Single edits to a nanobody against a molybdopterin synthase sulfur carrier subunit

The target was the molybdopterin synthase sulfur carrier subunit from Acidobacteriota.

Target sequence: MRVTVQFFARLRELAGCSSWTCEIADGATVADVWQAAEQQFPAIAAMAGRVSCAVNADFGRMNAVVHDGDEVAFLPPVSGGSATERD

Starting nanobody, numbered sequentially rather than by an antibody scheme: QLQLQESGPGLVKPSETLSLTCTVSGGSISSPISLWGWIRQPPGKGLEWIGHILSDGSTLYNPSLENRVTISVDTSKNQFSLKLSSVTAADTAVYYCARLYFDLRRQEEYYVRGQGTLVTVSS

Here is the predicted structure of the unmutated complex.
Amino acid sequence: MRVTVQFFARLRELAGCSSWTCEIADGATVADVWQAAEQQFPAIAAMAGRVSCAVNADFGRMNAVVHDGDEVAFLPPVSGGSATERD
Amino acid sequence: QLQLQESGPGLVKPSETLSLTCTVSGGSISSPISLWGWIRQPPGKGLEWIGHILSDGSTLYNPSLENRVTISVDTSKNQFSLKLSSVTAADTAVYYCARLYFDLRRQEEYYVRGQGTLVTVSS
């Protein structure tokens, strides 16, 4: 199956791209997608254990199962110097 | 309008546990599933991420602190909390609670945080 991986902020810099199409086995989890991303973009391993994830714009767990055509976002921790904005 | 307010003791003795609560108003902590975090700024230094919790209870902690950190959510009180054990003077900082947002289409992330509360670790 194919999922689209979106890299945010520092992960975008480490990966060298903002988006990547991942070919992965059916029944894969978000964690499996992260491992595949580490193999393709080894520099992102520096952030392992420090990232949040989302599937189709909803925050989720690394053990969530992904499906064909899903968008998987990886977000680094809140960084210093970011503007604070109220809703 | 979402508002976050930190509360807890401003002075903590070395080796004791720092305990803070974030009270959320103007929105629900549990619906939709959201990411709630703690950050701190030691004097003269940049912001440091402590950890965050999904509104369903799943946590992720900064590896440098994970042995000492517990973040919890209390949906009935619309609150989440931080406990940091075995504190030293290095844990003196302004502590903020926050909610993380992102926009997938724009590939942007941002957060809303409270005013912050200074916690001093001192004998």
């Amino acid at each position: 199956m194919r999922v689209t991986v979106q890299f945010f902020a520092r992960l975008r810099e480490l990966a060298g791209c903002s988006s990547w199409t991942c070919e992965i086995a059916d029944g894969a989890t978000v964690a499996d997608v992260w491992q595949a991303a580490e193999q393709q973009f080894p520099a992102i391993a520096a952030m392992a254990g420090r990232v949040s994830c989302a599937v189709n714009a909803d925050f989720g767990r690394m053990n969530a199962v992904v499906h064909d055509g899903d968008e998987v976002a990886f977000l680094p921790p809140v960084s210093g110097g970011s503007a604070t904005e109220r809703d | 309008q979402l508002q976050l307010q930190e509360s807890g003791p401003g002075l903590v003795k070395p080796s004791e546990t720092l305990s803070l609560t974030c009270t959320v108003s103007g929105g629900s902590i549990s619906s939709p599933i959201s990411l709630w975090g703690w950050i701190r700024q030691p004097p003269g230094k940049g912001l440091e991420w402590i950890g965050h919790i999904l509104s369903d209870g799943s946590t992720l902690y900064n590896p440098s602190l994970e042995n000492r950190v517990t973040i919890s959510v209390d949906t009935s009180k619309n609150q989440f909390s931080l406990k940091l054990s075995s504190v030293t003077a290095a844990d003196t900082a302004v502590y903020y609670c926050a909610r993380l947002y992102f926009d997938l289409r724009r590939q942007e992330e941002y957060y809303v945080r409270g005013q912050g509360t200074l916690v001093t670790v001192s004998s």

All structures and changes in binding described here were computed, and none was measured.

1. The first round tested p.Glu109Tyr in CDR3, where the binder's glutamate lay against target Phe8. Computed binding stayed about level, so the starting design remained the reference. The tyrosine reached target Phe59, Leu75, Val78 and Ala83 and formed a backbone hydrogen bond with Thr84, while binder Pro32 engaged target Asp58 and Phe59. However, binder Phe102 lost target Ala54, Phe59 and Leu75, which suggests that the new ring largely traded one set of hydrophobic contacts for another.

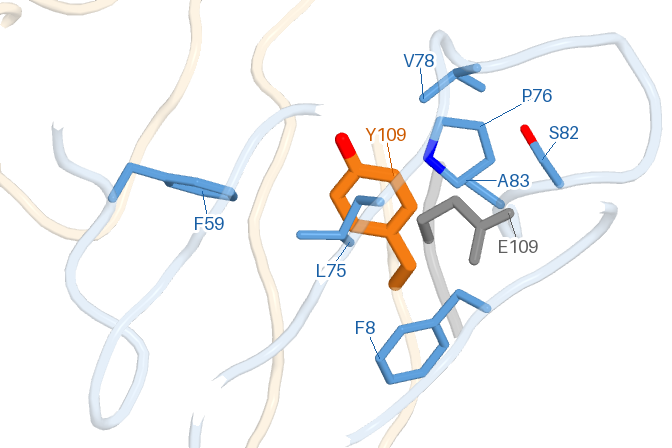
The p.Glu109Tyr site, with the old side chain in gray, the new one in orange and target residues including Phe8, Phe59 and Leu75 in blue. Dashes in these pictures mark polar contacts in a single prediction; some don't hold up in repeat predictions, and the text doesn't count them.

2. The edit p.Gln107Glu changed a CDR3 glutamine that touched target Phe8 and made hydrogen bonds to Gln6, to the Ser18 backbone and, through its own backbone, to Arg12. The variant scored below the reference. It could not be placed reliably on the target, so the reason is uncertain. Glutamate has nearly the same shape, but it adds a charge and lacks the amide's hydrogen bond donor, and either difference could have mattered.

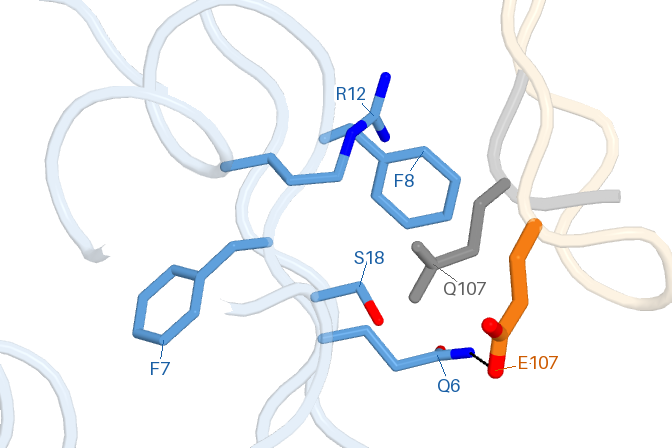
The p.Gln107Glu site with target Gln6, Phe8, Arg12 and Ser18.

3. In CDR2, p.Leu60His replaced a leucine that rested on target Arg50 and Val51. Computed binding went down sharply. No dependable model of the complex emerged, but a flat, polar imidazole was plausibly a poor substitute for an aliphatic side chain against valine and the hydrocarbon stem of arginine.

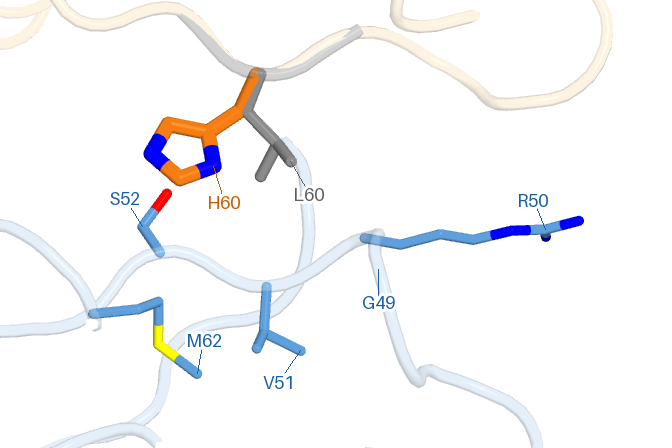
The p.Leu60His variant laid onto the reference pose, near target Arg50, Val51 and Ser52.

4. The same binder leucine, beside target Arg50 and Val51, was changed by p.Leu60Asp. This variant was expected to be a much weaker binder than the reference, and its position on the target was unresolved. An acid next to an arginine can look attractive, but aspartate is short and costly to strip of water. Together with the histidine result, this pointed to a need for nonpolar packing here.

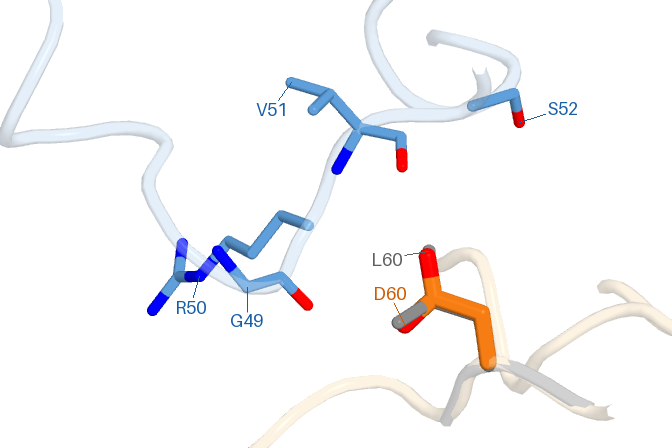
The p.Leu60Asp variant laid onto the reference pose, with target Gly49 through Ser52.

5. With p.Leu104Arg, a positive charge replaced a CDR3 leucine that contacted target Gln6, Phe8, Ala57 and Glu71. The edit was expected to reduce affinity. There was no trustworthy pose to show whether arginine could pair with target Glu71. Any such benefit was probably outweighed by losing a compact hydrophobic group beside target Phe8 and Ala57.

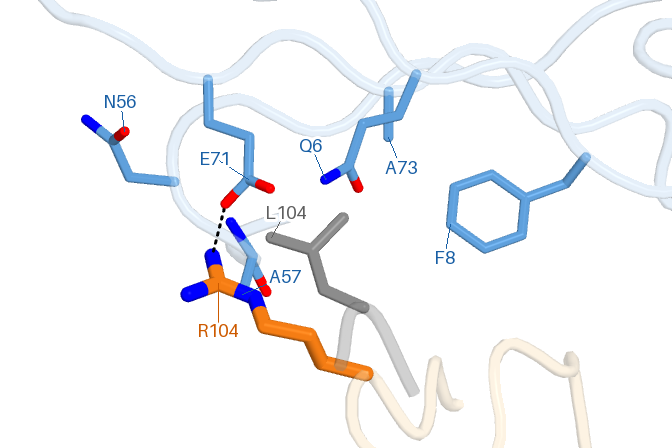
The p.Leu104Arg site among target Gln6, Phe8, Ala57 and Glu71.

6. The CDR1 edit p.Ile33Ser shortened an isoleucine that only grazed target Phe59. Computed binding went up substantially, and the variant became the reference. Serine itself made just light contact with target Ala57, Asp58 and Phe59, but neighboring binder Pro32 now lay against Asp58 and shared a backbone hydrogen bond with Phe59. Binder Tyr110 also gained target Thr84. The smaller residue may have let CDR1 settle against the target's strand. The Pro32 contacts had also appeared in round 1 without a net benefit, so they may not be the whole explanation.

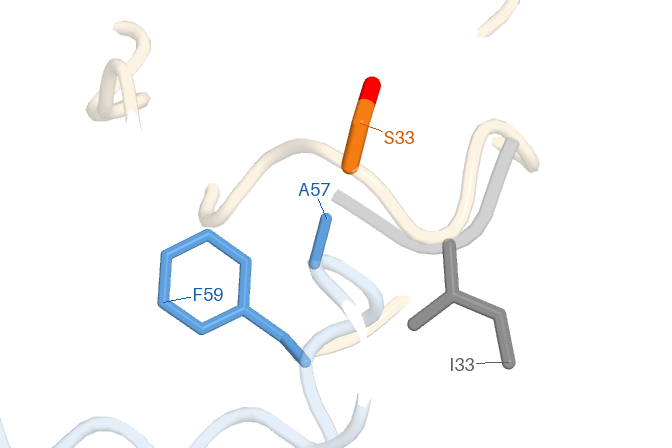
The p.Ile33Ser site with target Ala57 and Phe59, showing the old binder laid onto the new pose.

7. Next came p.Ser58Pro, at a CDR2 serine that touched target Arg61. The variant scored far below the new reference. Proline kept that contact, but binder Pro32 lost target Asp58 and Phe59, which binder Ser33 picked up instead, and binder Gln107 lost its hydrogen bond to target Arg12. Proline restricts the backbone and removes its amide hydrogen, so it may have distorted CDR2 and changed how the other loops sat.

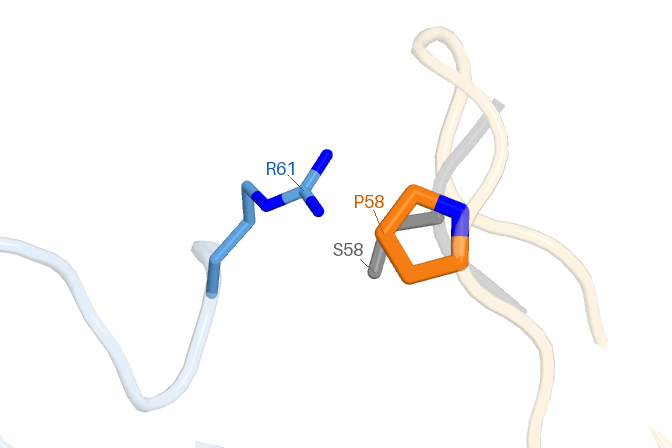
The p.Ser58Pro site beside target Arg61.

8. In CDR3, p.Tyr110Asp replaced a ring that leaned on target Thr84 and Arg86. A large drop in computed binding followed. Aspartate found no lasting partner, even with that arginine nearby, and the binder shifted on the target. Hydrogen bonds from binder His52, Asp56 and Gln107 to target Ser52, Arg61 and Ser18, respectively, were lost despite some new packing elsewhere. The tyrosine's broad surface probably helped hold the binder against the target's C-terminal tail.

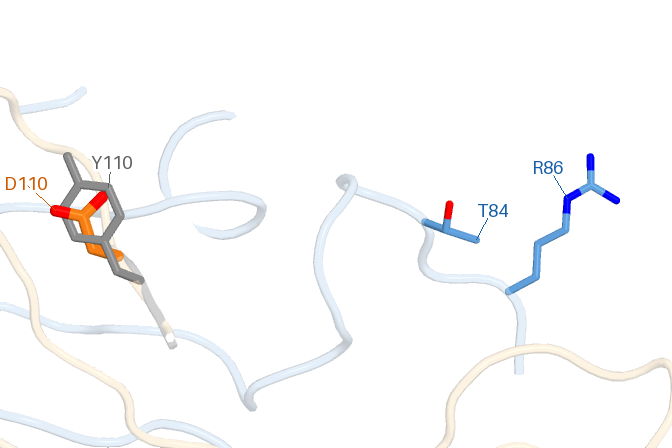
The p.Tyr110Asp site with target Thr84 and Arg86.

9. The edit p.Ser58Gln returned to the CDR2 serine next to target Arg61. It was expected to enhance affinity and was carried forward alongside p.Ile33Ser. Glutamine still touched Arg61 and added a hydrogen bond to the backbone of target Gly60. Its longer side chain likely reached a partner that serine could not, without the backbone restriction that proline imposed.

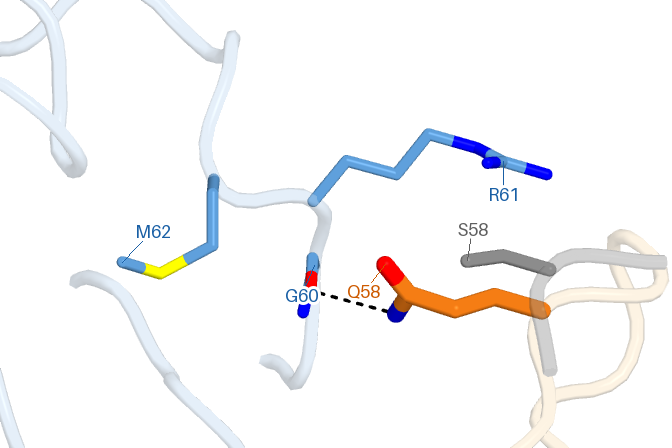
The p.Ser58Gln site with target Gly60, Arg61 and Met62.

10. By the time p.Glu109Leu was tested, the binder's glutamate contacted target Phe8, Leu75 and Ala83 and shared a backbone hydrogen bond with Thr84. The variant scored above the reference and replaced it. Leucine kept all of these contacts except Phe8. Binder Leu60, Pro63 and Phe102 gained target Pro76, Pro77 and Ala73, respectively, while a few other contacts lapsed. A nonpolar side chain probably suited target Leu75 and Ala83 better than a carboxylate did. Leucine may also have crowded binder Phe102 less than tyrosine had, although the two were tested on different references.

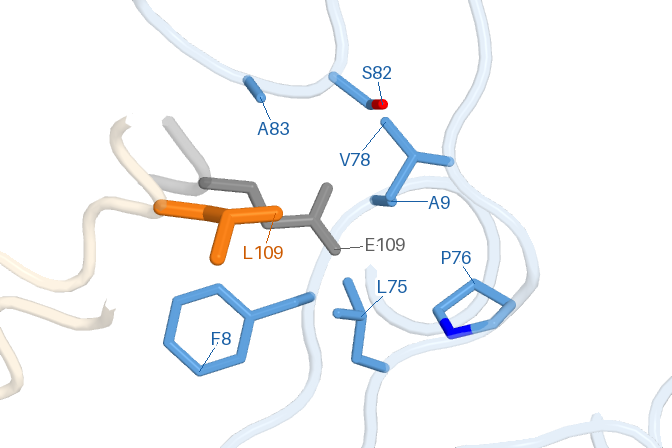
The p.Glu109Leu site among target Phe8, Leu75, Val78 and Ala83.

11. The edit p.Tyr110Gly removed the CDR3 side chain lying along target Thr84 and Arg86. The result was expected to be a far weaker binder. Glycine hardly reached either residue, and binder Leu104 lost target Phe8 and Asn56. Binder Tyr101, Asp103 and Arg106 gathered around target Arg86, with Asp103 forming a salt bridge, but this apparently did not compensate. As with aspartate, losing the ring's packing was the likely cost, and glycine may also have loosened the loop.

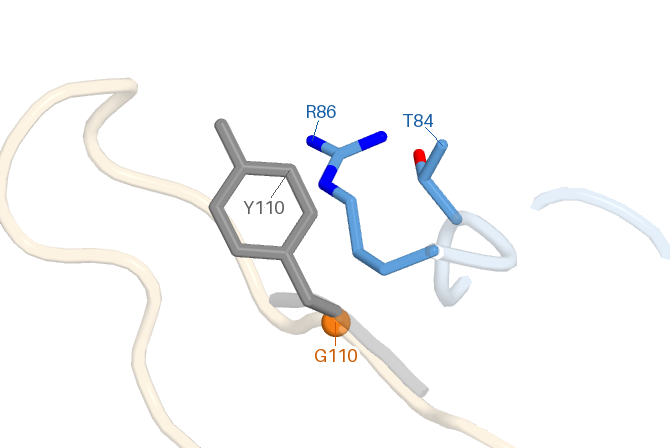
The p.Tyr110Gly site with target Thr84 and Arg86.

12. Near the base of CDR3, p.Leu100Phe enlarged a leucine that only brushed target Phe59 and Val78. Computed binding went down steeply. Phenylalanine did pack against target Val78 and Ala83, and binder Gln107 regained target Phe8 and Ser18, but binder Leu60 and Pro63 lost target Pro76 and Pro77. The added bulk may have disturbed the fit elsewhere, though the contacts alone did not explain so large a drop.

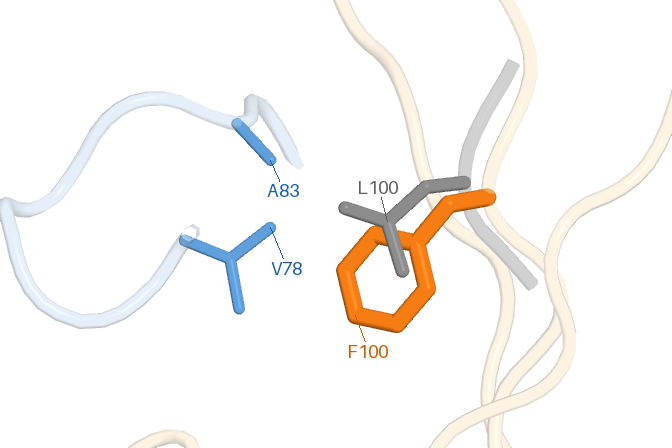
The p.Leu100Phe site with target Val78 and Ala83.

13. This round applied p.Gln107Glu to the current reference, in which the glutamine's one steady contact was a hydrogen bond from its backbone to target Arg12. The variant scored far below the reference. Glutamate lay against target Phe8 without that bond, and binder Gln58, Leu60 and Pro63 lost their respective contacts with target Gly60, Pro76 and Pro77. With round 2, this suggested that a negative charge was poorly tolerated beside the target's Phe8 ring.

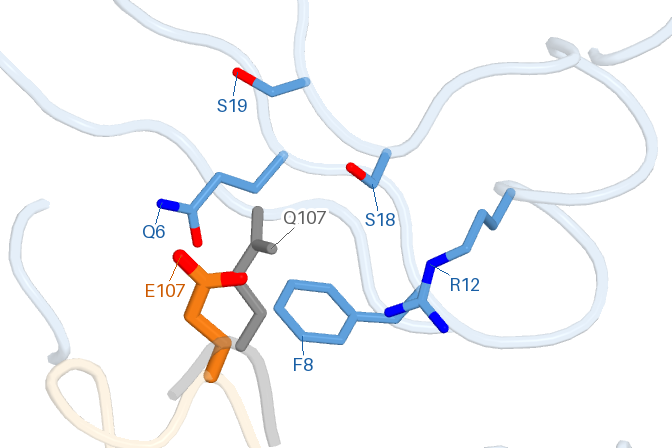
The p.Gln107Glu site with target Gln6, Phe8, Arg12, Ser18 and Ser19.

14. The CDR3 tyrosine changed by p.Tyr111Asn covered target Ala83, Thr84 and Glu85, and its backbone was hydrogen bonded to those of Thr84 and Arg86. The edit was expected to reduce affinity greatly, and the modelled complex was too uncertain to interpret. Asparagine could in principle make the same backbone bonds, so the ring probably supplied packing that kept the two chains aligned.

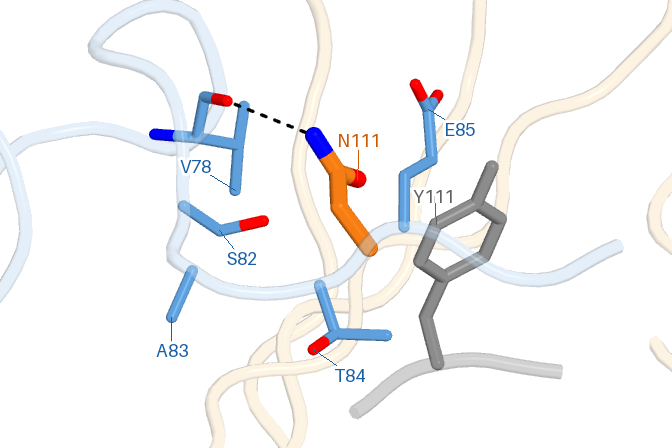
The p.Tyr111Asn site with target Val78 and Ser82 through Glu85.

15. In CDR1, p.Leu35Asn put a polar residue of similar size in place of a leucine touching target Phe59. Computed binding fell a long way. Asparagine still touched Phe59, but binder Pro32 lost its hold on target Asp58 and Phe59, and binder Gln58 lost its hydrogen bond to target Gly60. A few contacts formed elsewhere, yet burying an amide against the aromatic ring was likely costly.

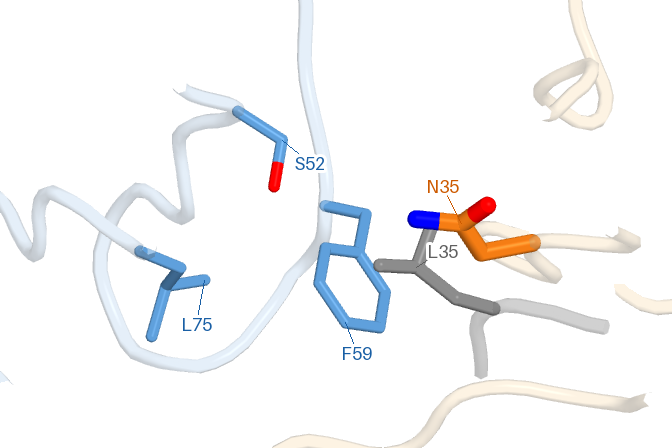
The p.Leu35Asn site with target Ser52, Phe59 and Leu75.

16. The edit p.Asp56Glu added one methylene to the CDR2 acid that formed a salt bridge with target Arg61. The variant was expected to be a much weaker binder. Glutamate made only glancing contact with Arg61, and binder Trp49, Gln58 and Leu60 lost their links to target Ser79, Gly60 and Pro76, respectively. Since the charge was unchanged, the salt bridge seemed to depend on aspartate's shorter reach.

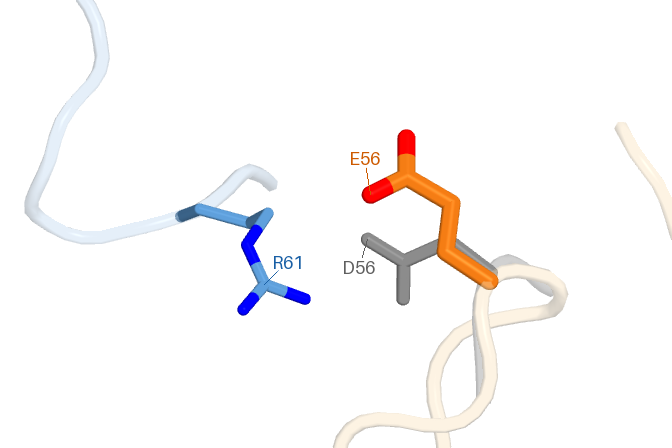
The p.Asp56Glu site beside target Arg61.

The best design overall was the reference set in round 10. It carried p.Ile33Ser, p.Ser58Gln and p.Glu109Leu, scored far above the starting design, and had a confidently predicted interface.

Final sequence: QLQLQESGPGLVKPSETLSLTCTVSGGSISSPSSLWGWIRQPPGKGLEWIGHILSDGQTLYNPSLENRVTISVDTSKNQFSLKLSSVTAADTAVYYCARLYFDLRRQELYYVRGQGTLVTVSS

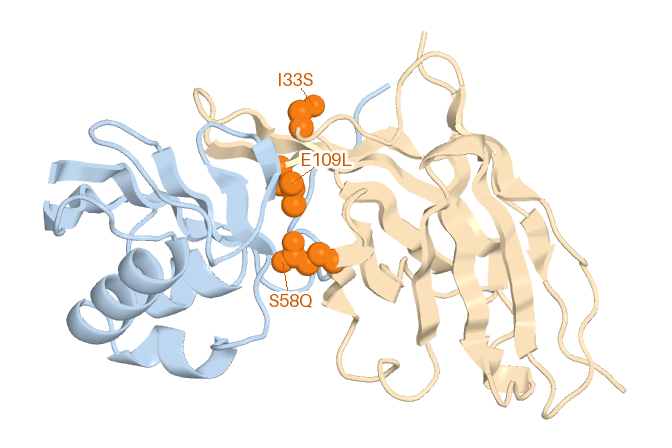
The whole final complex, with the target in pale blue, the binder in pale orange and the side chains from p.Ile33Ser, p.Ser58Gln and p.Glu109Leu as orange spheres.

Against this target, the predictions favored a hydrophobic center, with binder Leu35, Phe102, Leu104 and Leu109 covering the surface around target Phe8, Phe59 and Leu75. They also favored a nonpolar binder Leu60 against target Arg50, Val51, Pro76 and Pro77. Along the target's tail, from Ala83 to Arg86, they preferred aromatic side chains at binder positions 110 and 111, alongside backbone hydrogen bonds between the chains.

The preferred polar residues on the binder were specific: a small serine at 33, aspartate at 56 for target Arg61, glutamine at 58 for the target's Gly60 backbone, and neutral glutamine at 107. The predictions argued against polar or charged replacements for binder leucines 35, 60 and 104, removal of either ring at 110 or 111, proline at 58, phenylalanine at 100, and glutamate at 56 or 107. An opposite charge nearby on the target was not enough to justify giving up a packing residue in any round that tried it.